A binder for this site on uracil-DNA glycosylase faces a mixed chemical problem: the surface combines nonpolar side chains, which are best shielded from water, with carboxylates and backbone groups that are costly to bury without a partner.

Target sequence: MTTWADIFGQEKQQPYFQQIMKFVESERAAGKTIYPPSQDVFNAFNLTELAKVKVVILGQDPYHGPNQAHGLCFSVLPGVKTPPSLVNIYKELATDISGFTIPQHGFLQSWAEQGVLLLNTVLTVEQAQAHSHAKIGWERFTDSVIQQLSEHCNGLIFCCGVATHSEKAR

Starting design, a 76-residue minibinder: MTLVPFRFKKYIIIFPGTKKEAEKLVKEKPKLYEEVKEKIKENGEDVNEENISYQLMIKMIRKILKKVLGVEDLNQ

Here is the predicted structure of the unmutated complex.
């Protein structure tokens, strides 16, 4: 059975991936606040086993405010105000799905545990600096993940999100 | 960003795409396009490619989640 460890093992050996991790580690060591916390960077993969992925929802990069990002696109930690994009998703679900109750939180861990891979294409960001890590190589990694999913899994559904990090003024 | 549905077997796959791919979606799904335009107007926003792409993303996430997860799963 192919696992995330099989996919990550290939990418982890690549110089570009090692350069990403060294850059992020050096930025944290220099005192910069990088989101999500290091233990959460790959949280989407930890919460959704490869064999259980039913749908992939794609975001761009993590929320860049304190206490928001925890490694799942669209999702914020408990106690944080639900971002506008997720509010809009909840409203849309409520219009069409009988019995759906809009949550009082934006914490989507239960969706991930049920087979929704909530994957940002860029996995880190500097506090208050939207897209600051967009060009350090994350998209090469996540493109490889998406390609391997499309080659090895039947019946997957991919859905692209647009604005997980730009919850301002919308 | 333009959302482009891609049919894979019995499921719809949506990912970022080109303007040409977005135009194909609009041509194949005119009822969906009109629903999206109406929603943008209800929100008091301009009808443009960015706002269309955003509302398409919202509607497609709902459609996919309804198909893949039941109400009981969504309410967890």
């Amino acid at each position: 059975m192919t696992t995330w460890a099989d996919i990550f093992g290939q990418e982890k050996q690549q110089p570009y991936f090692q350069q990403i991790m060294k850059f992020v580690e050096s930025e944290r060591a220099a005192g910069k606040t990088i989101y999500p916390p290091s233990q959460d960077v790959f949280n989407a993969f930890n919460l959704t086993e490869l064999a259980k992925v039913k749908v992939v929802i794609l975001g761009q990069d993590p929320y860049h405010g304190p206490n928001q990002a925890h490694g799942l696109c669209f999702s914020v930690l408990p106690g944080v105000k639900t971002p506008p994009s997720l509010v809009n998703i909840y409203k849309e679900l409520a219009t069409d799905i009988s019995g759906f109750t809009i949550p009082q939180h934006g914490f989507l861990q239960s969706w991930a545990e049920q087979g929704v891979l909530l994957l940002n294409t860029v996995l880190t960001v500097e506090q208050a600096q939207a897209h600051s890590h967009a060009k350090i190589g994350w998209e090469r990694f996540t493109d490889s993940v998406i390609q391997q999913l499309s080659e090895h899994c039947n019946g997957l559904i991919f859905c692209c999100g647009v604005a997980t990090h730009s919850e301002k003024a919308r | 960003m333009t959302l482009v549905p891609f049919r894979f077997k019995k499921y719809i796959i949506i990912f970022p795409g080109t303007k040409k791919e977005a135009e194909k979606l609009v041509k194949e799904k005119p009822k969906l396009y009109e629903e999206v335009k109406e929603k943008i107007k209800e929100n008091g926003e301009d009808v443009n490619e960015e706002n269309i792409s955003y509302q398409l993303m919202i509607k497609m996430i709902r459609k996919i989640l309804k198909k893949v997860l039941g109400v009981e799963d969504l309410n967890q």

All structures and binding outcomes are computational predictions, and none has been measured by experiment. Each candidate is made from, and compared with, the best design so far, called the parent.

The first candidate is M60Q/N75L. Binder Met60 only grazes target Cys159, while binder Asn75 hydrogen-bonds to the backbone of target Gly99 and Thr101 and rests against Phe100. The pair probably impairs binding in the model and is dropped. No reliable complex emerges. Leucine cannot make asparagine's side-chain hydrogen bonds, a plausible cause, although the two changes are not separated.

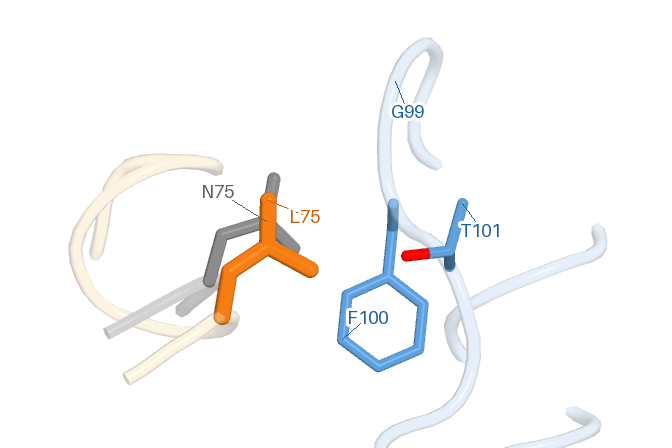
N75L beside target Gly99, Phe100 and Thr101, with the old side chain gray, the new one orange and target residues blue. These views use one predicted model apiece and draw its polar contacts as dashes; the description keeps to bonds found in a majority of the models.

In I12V/I61N, the original Ile12 lightly touches target Phe158, and Ile61, in the binder's second helix, sits among target Ile57, Phe74, Ile89 and Cys159. The predicted binding outlook is strongly negative, so the parent stays. The binder cannot be placed with confidence. Burying a polar amide in that nonpolar cluster is a likely cost, though I12V may contribute.

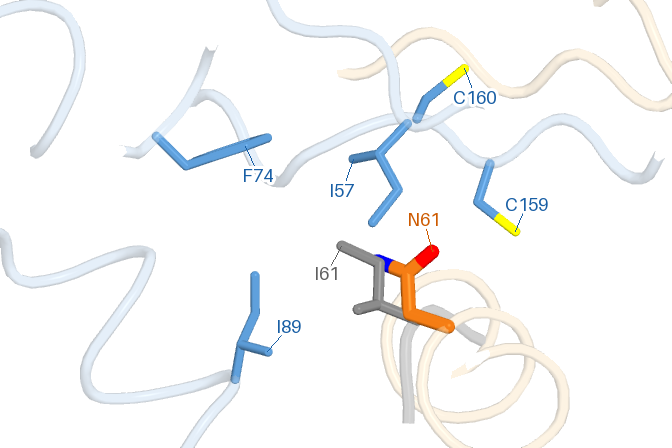
I61N with target Ile57, Phe74, Ile89 and Cys159.

M1S replaces the binder's N-terminal methionine, which lies against target Val162. The computed effect on binding is an increase, and this candidate becomes the parent. In a shifted pose, Ser1 brushes target Asn154 and Gly155, binder Glu45 gains a salt bridge to target Lys168, and binder Tyr54 reaches target Ala169. The benefit may come from this repositioning more than from serine's own contacts.

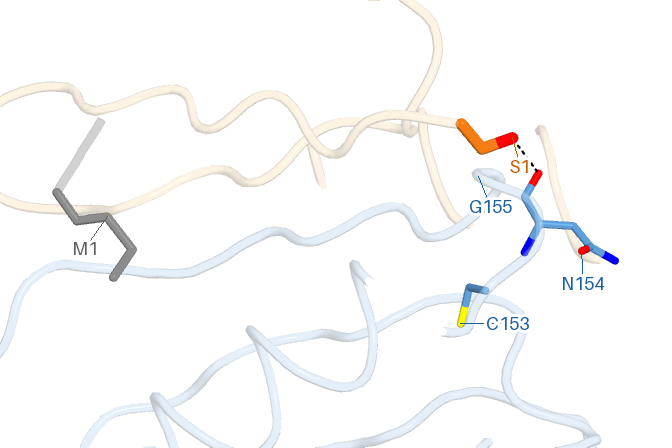
M1S near target Cys153, Asn154 and Gly155, with the old binder overlaid on the new pose.

Y11G removes a ring in the binder's second strand that makes marginal contact with target Gly161 and Val162. Under this variant, interaction is expected to be disfavoured, and the parent is retained. Gly11 has no steady partner, and the pose moves. Glycine's flexibility may loosen the strand.

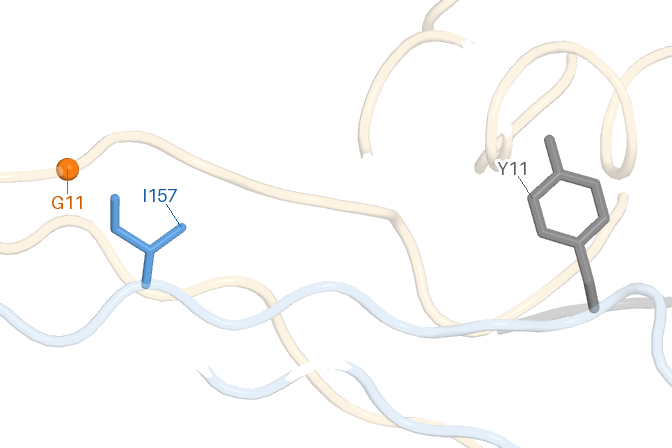
Y11G and target Ile157, with the old binder overlaid on the new pose.

I61L/K67H alters the second helix, where Ile61 contacts target Ile57, Phe74 and Ile89 and binder Lys67 has no lasting target contact. The pair is predicted to impair binding severely and is discarded. No dependable pose results. Since both asparagine and leucine fare poorly at position 61, the site may need isoleucine's shape as well as its hydrophobicity, but neither is tested alone.

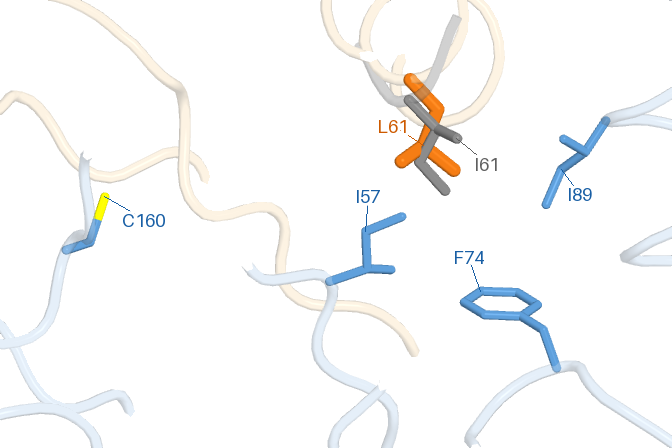
I61L with target Ile57, Phe74 and Ile89.

R7P/I14A changes both binder strands. Arg7 has no steady partner, and Ile14 skims target Ile146, Ile157 and Phe158. The modelled binding outlook is positive, and both changes are carried forward. Pro7 likewise holds no lasting contact, Ala14 lightly meets target Val55, Val56 and Leu156 through Phe158, and binder Ile61 loses target Phe74. These contacts do not explain the gain.

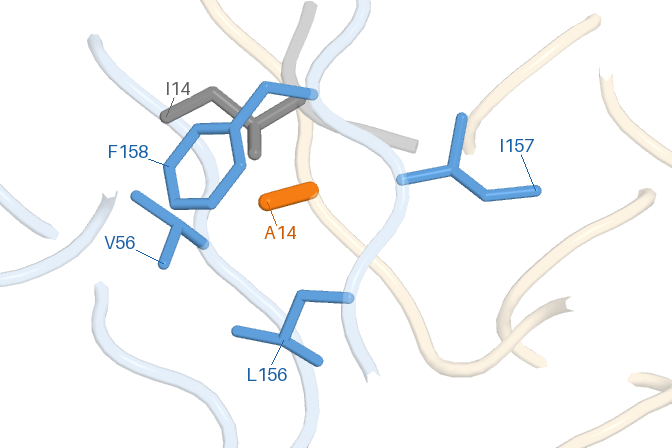
I14A near target Val56, Leu156, Ile157 and Phe158, with the old binder overlaid on the new pose.

V4K replaces a first-strand valine that rests on target Ile157. Essentially no difference in binding is predicted, and the parent keeps valine. Lys4 finds no stable partner, but the pose shifts and binder Met57 gains contact with target Gly161, which may offset the loss.

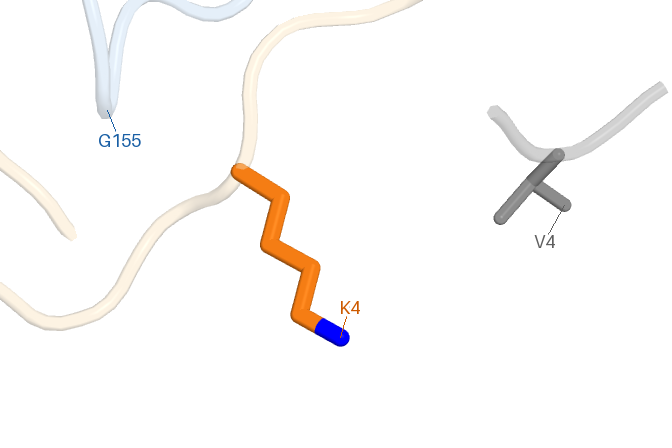
V4K and target Gly155, with the old binder overlaid on the new pose.

P5A/L69F replaces first-strand Pro5, which has no steady target contact, and loop residue Leu69, which just reaches target Gln114 and Val116. Under this variant, interaction is predicted to be strongly favoured, making it the new parent. In a shifted pose, Ala5 forms backbone hydrogen bonds with target Ile157 and Cys159 and lies against Phe158, while binder Phe69 covers target Lys54, Gln114 and Val116. Binder Thr2 gains a backbone hydrogen bond to target Cys153 and contact with Gly155 and Leu156, although binder Asp73 and Leu74 lose some packing. Replacing proline supplies a backbone NH for strand pairing, and the larger ring may fill its patch better; either or both could explain the gain.

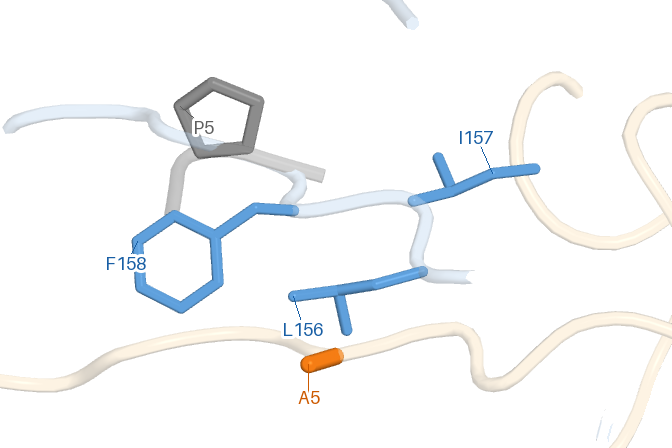
P5A beside target Leu156, Ile157 and Phe158, with the old binder overlaid on the new pose.

A5S/I12E changes that strand-paired alanine along with Ile12, which now meets target Leu58 through both packing and backbone hydrogen bonding. The pair probably weakens modelled binding greatly and is not kept. Neither new residue holds a steady contact, and binder Thr2 loses its pairing as the pose moves, despite new packing by binder Phe6, Phe8 and Tyr11. Serine retains a backbone NH, so the likelier problem is polarity or charge against nonpolar target strands.

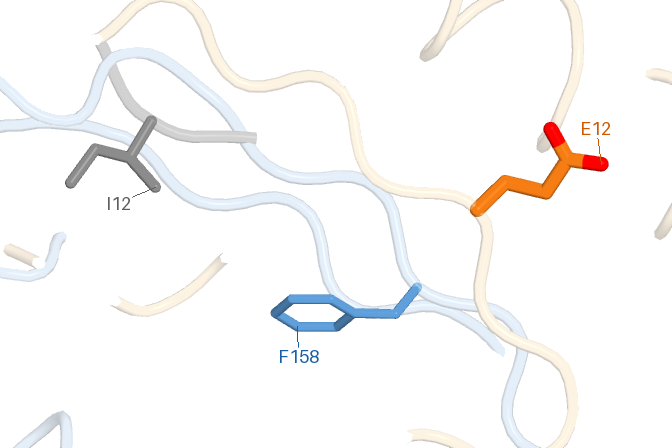
I12E and target Phe158, with the old binder overlaid on the new pose.

R62A shortens a second-helix arginine that forms salt bridges with target Glu92 and Asp96 and lies along Leu93. The computed effect on binding is a large decrease, so arginine stays. Ala62 still touches Glu92 and Leu93, but the salt bridges vanish. The shifted pose adds some packing while costing binder Thr2 and Leu3 backbone hydrogen bonds. Charge pairing here seems to help position the whole binder.

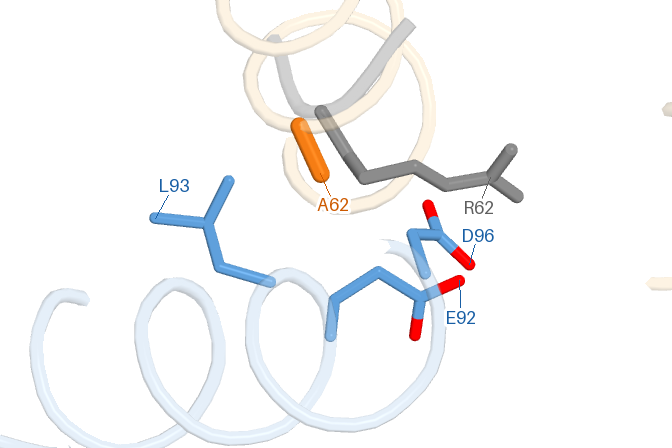
R62A facing target Glu92, Leu93 and Asp96.

Y54M replaces a tyrosine in the same helix that rests on target Ser85 and hydrogen-bonds to Asn88. With this change, interaction is expected to be strongly disfavoured, and the parent stands. Met54 only grazes Ser85, and the pose moves, undoing binder Thr2's pairing. This polar patch apparently suits a rigid ring bearing a hydroxyl, and methionine offers neither feature.

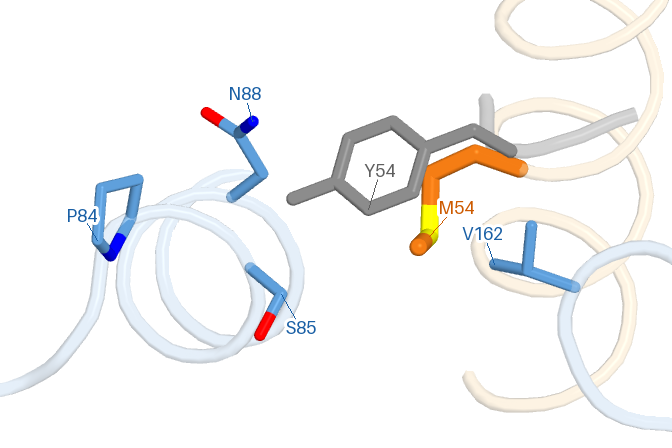
Y54M with target Pro84, Ser85 and Asn88.

V71Y enlarges a valine in the binder's third helix that nestles against target Ile97, Gly99 and Phe100. The change is expected to impair binding sharply and is set aside. Its pose is too uncertain to assign contacts, but tyrosine may simply be too bulky for this target loop.

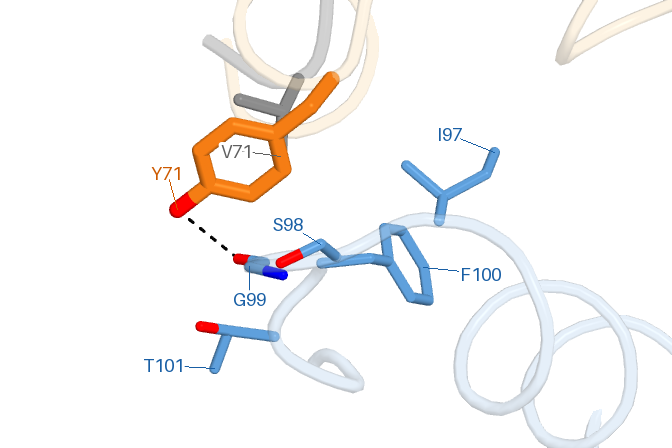
V71Y beside target Ile97 through Thr101.

E49K/K59F alters two charges on the second helix: Glu49 has no steady target partner, whereas Lys59 forms a salt bridge with target Glu92. The predicted binding outlook is markedly negative, and neither change is kept. Phe59 lies against Glu92 without balancing its charge. Binder Lys39 takes up a salt bridge to that glutamate, but in a shifted pose that loses Thr2's pairing. The missing Lys59 bridge is a plausible cause, though the charge reversal at position 49 may also matter.

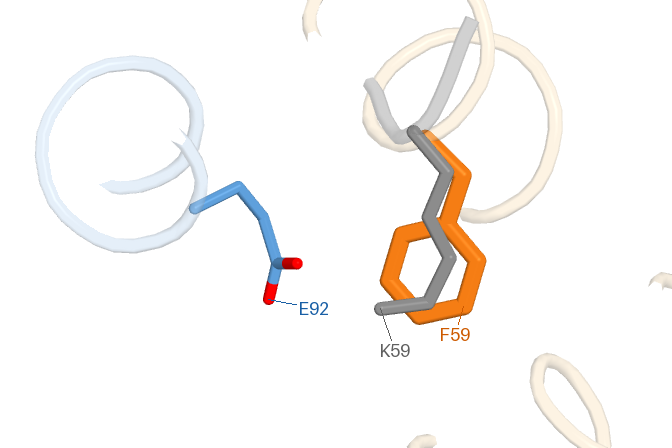
K59F next to target Glu92.

Y33K replaces a first-helix tyrosine in only faint contact with target Thr164. The modelled effect on binding is a large decrease, leaving the parent in place. Lys33 has no stable partner, and binder Leu3, Ile13 and Pro16 lose contact with target Ser150, Ile57 and Cys153, respectively. These distant losses suggest that the tyrosine supports the binder's own fold.

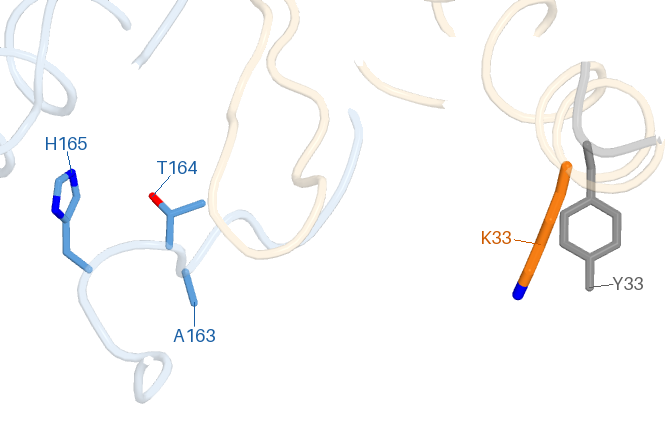
Y33K near target Ala163, Thr164 and His165.

In S1F/K19P, the original Ser1 brushes target Cys153 and Asn154, and first-helix Lys19 leans on target Ile157. Under this variant, interaction is predicted to be heavily disfavoured, so the parent remains. Phe1 makes similarly light contacts, adding target Gly155, and Pro19 still meets Ile157, so the contacts do not account for the result. Proline may disrupt the helix, or a bulky nonpolar residue may suit position 1 poorly, in line with M1S.

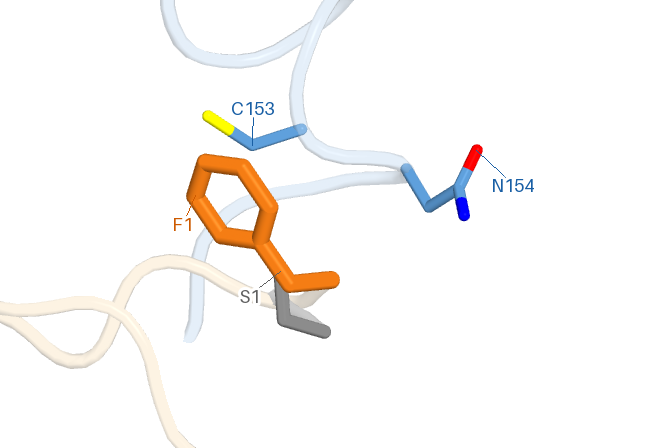
S1F near target Cys153 and Asn154.

The best design overall carries M1S/P5A/R7P/I14A/L69F. It has a confidently modelled interface and is predicted to bind far better than the starting design.

Final sequence: STLVAFPFKKYIIAFPGTKKEAEKLVKEKPKLYEEVKEKIKENGEDVNEENISYQLMIKMIRKILKKVFGVEDLNQ

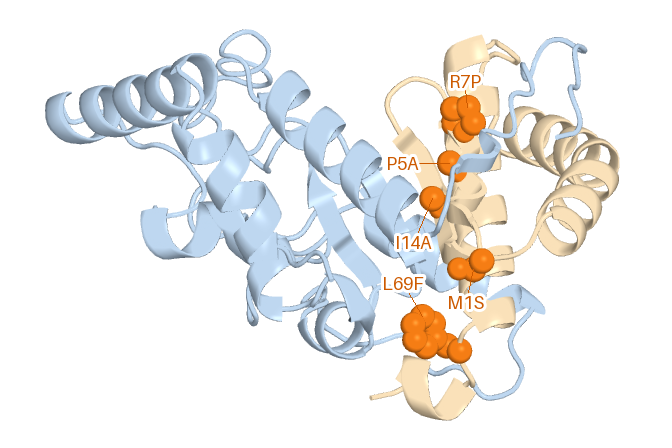
The final complex, with the target pale blue, the binder pale orange and side chains that differ from the start as orange spheres.

The predictions favour a binder whose strands pair with the target's backbone. Binder Thr2, Leu3 and Ala5 run along target Cys153 to Cys159, while binder Ile12 and Ala14 pair with target Leu58 and Val56. The preferred combination is small residues at positions 1, 5 and 14, an available backbone NH at 5 and a nonpolar side chain at 12, although only position 1 is tested alone.

On the binder's second helix, the models favour a hydrogen-bonding ring at 54, isoleucine at 61 against target Ile57 and Ile89, and positive charges at 59 and 62 facing the acidic patch of target Glu92 and Asp96. Beyond it, they favour phenylalanine at 69, compact valine at 71 and an amide at 75 to meet the target's loop backbone. They argue against polar groups on the nonpolar contacts, loss of the salt bridges and extra bulk at 71. They also disfavour changes that may weaken the binder's fold, such as Y11G and Y33K, even where the original residue scarcely reaches the target.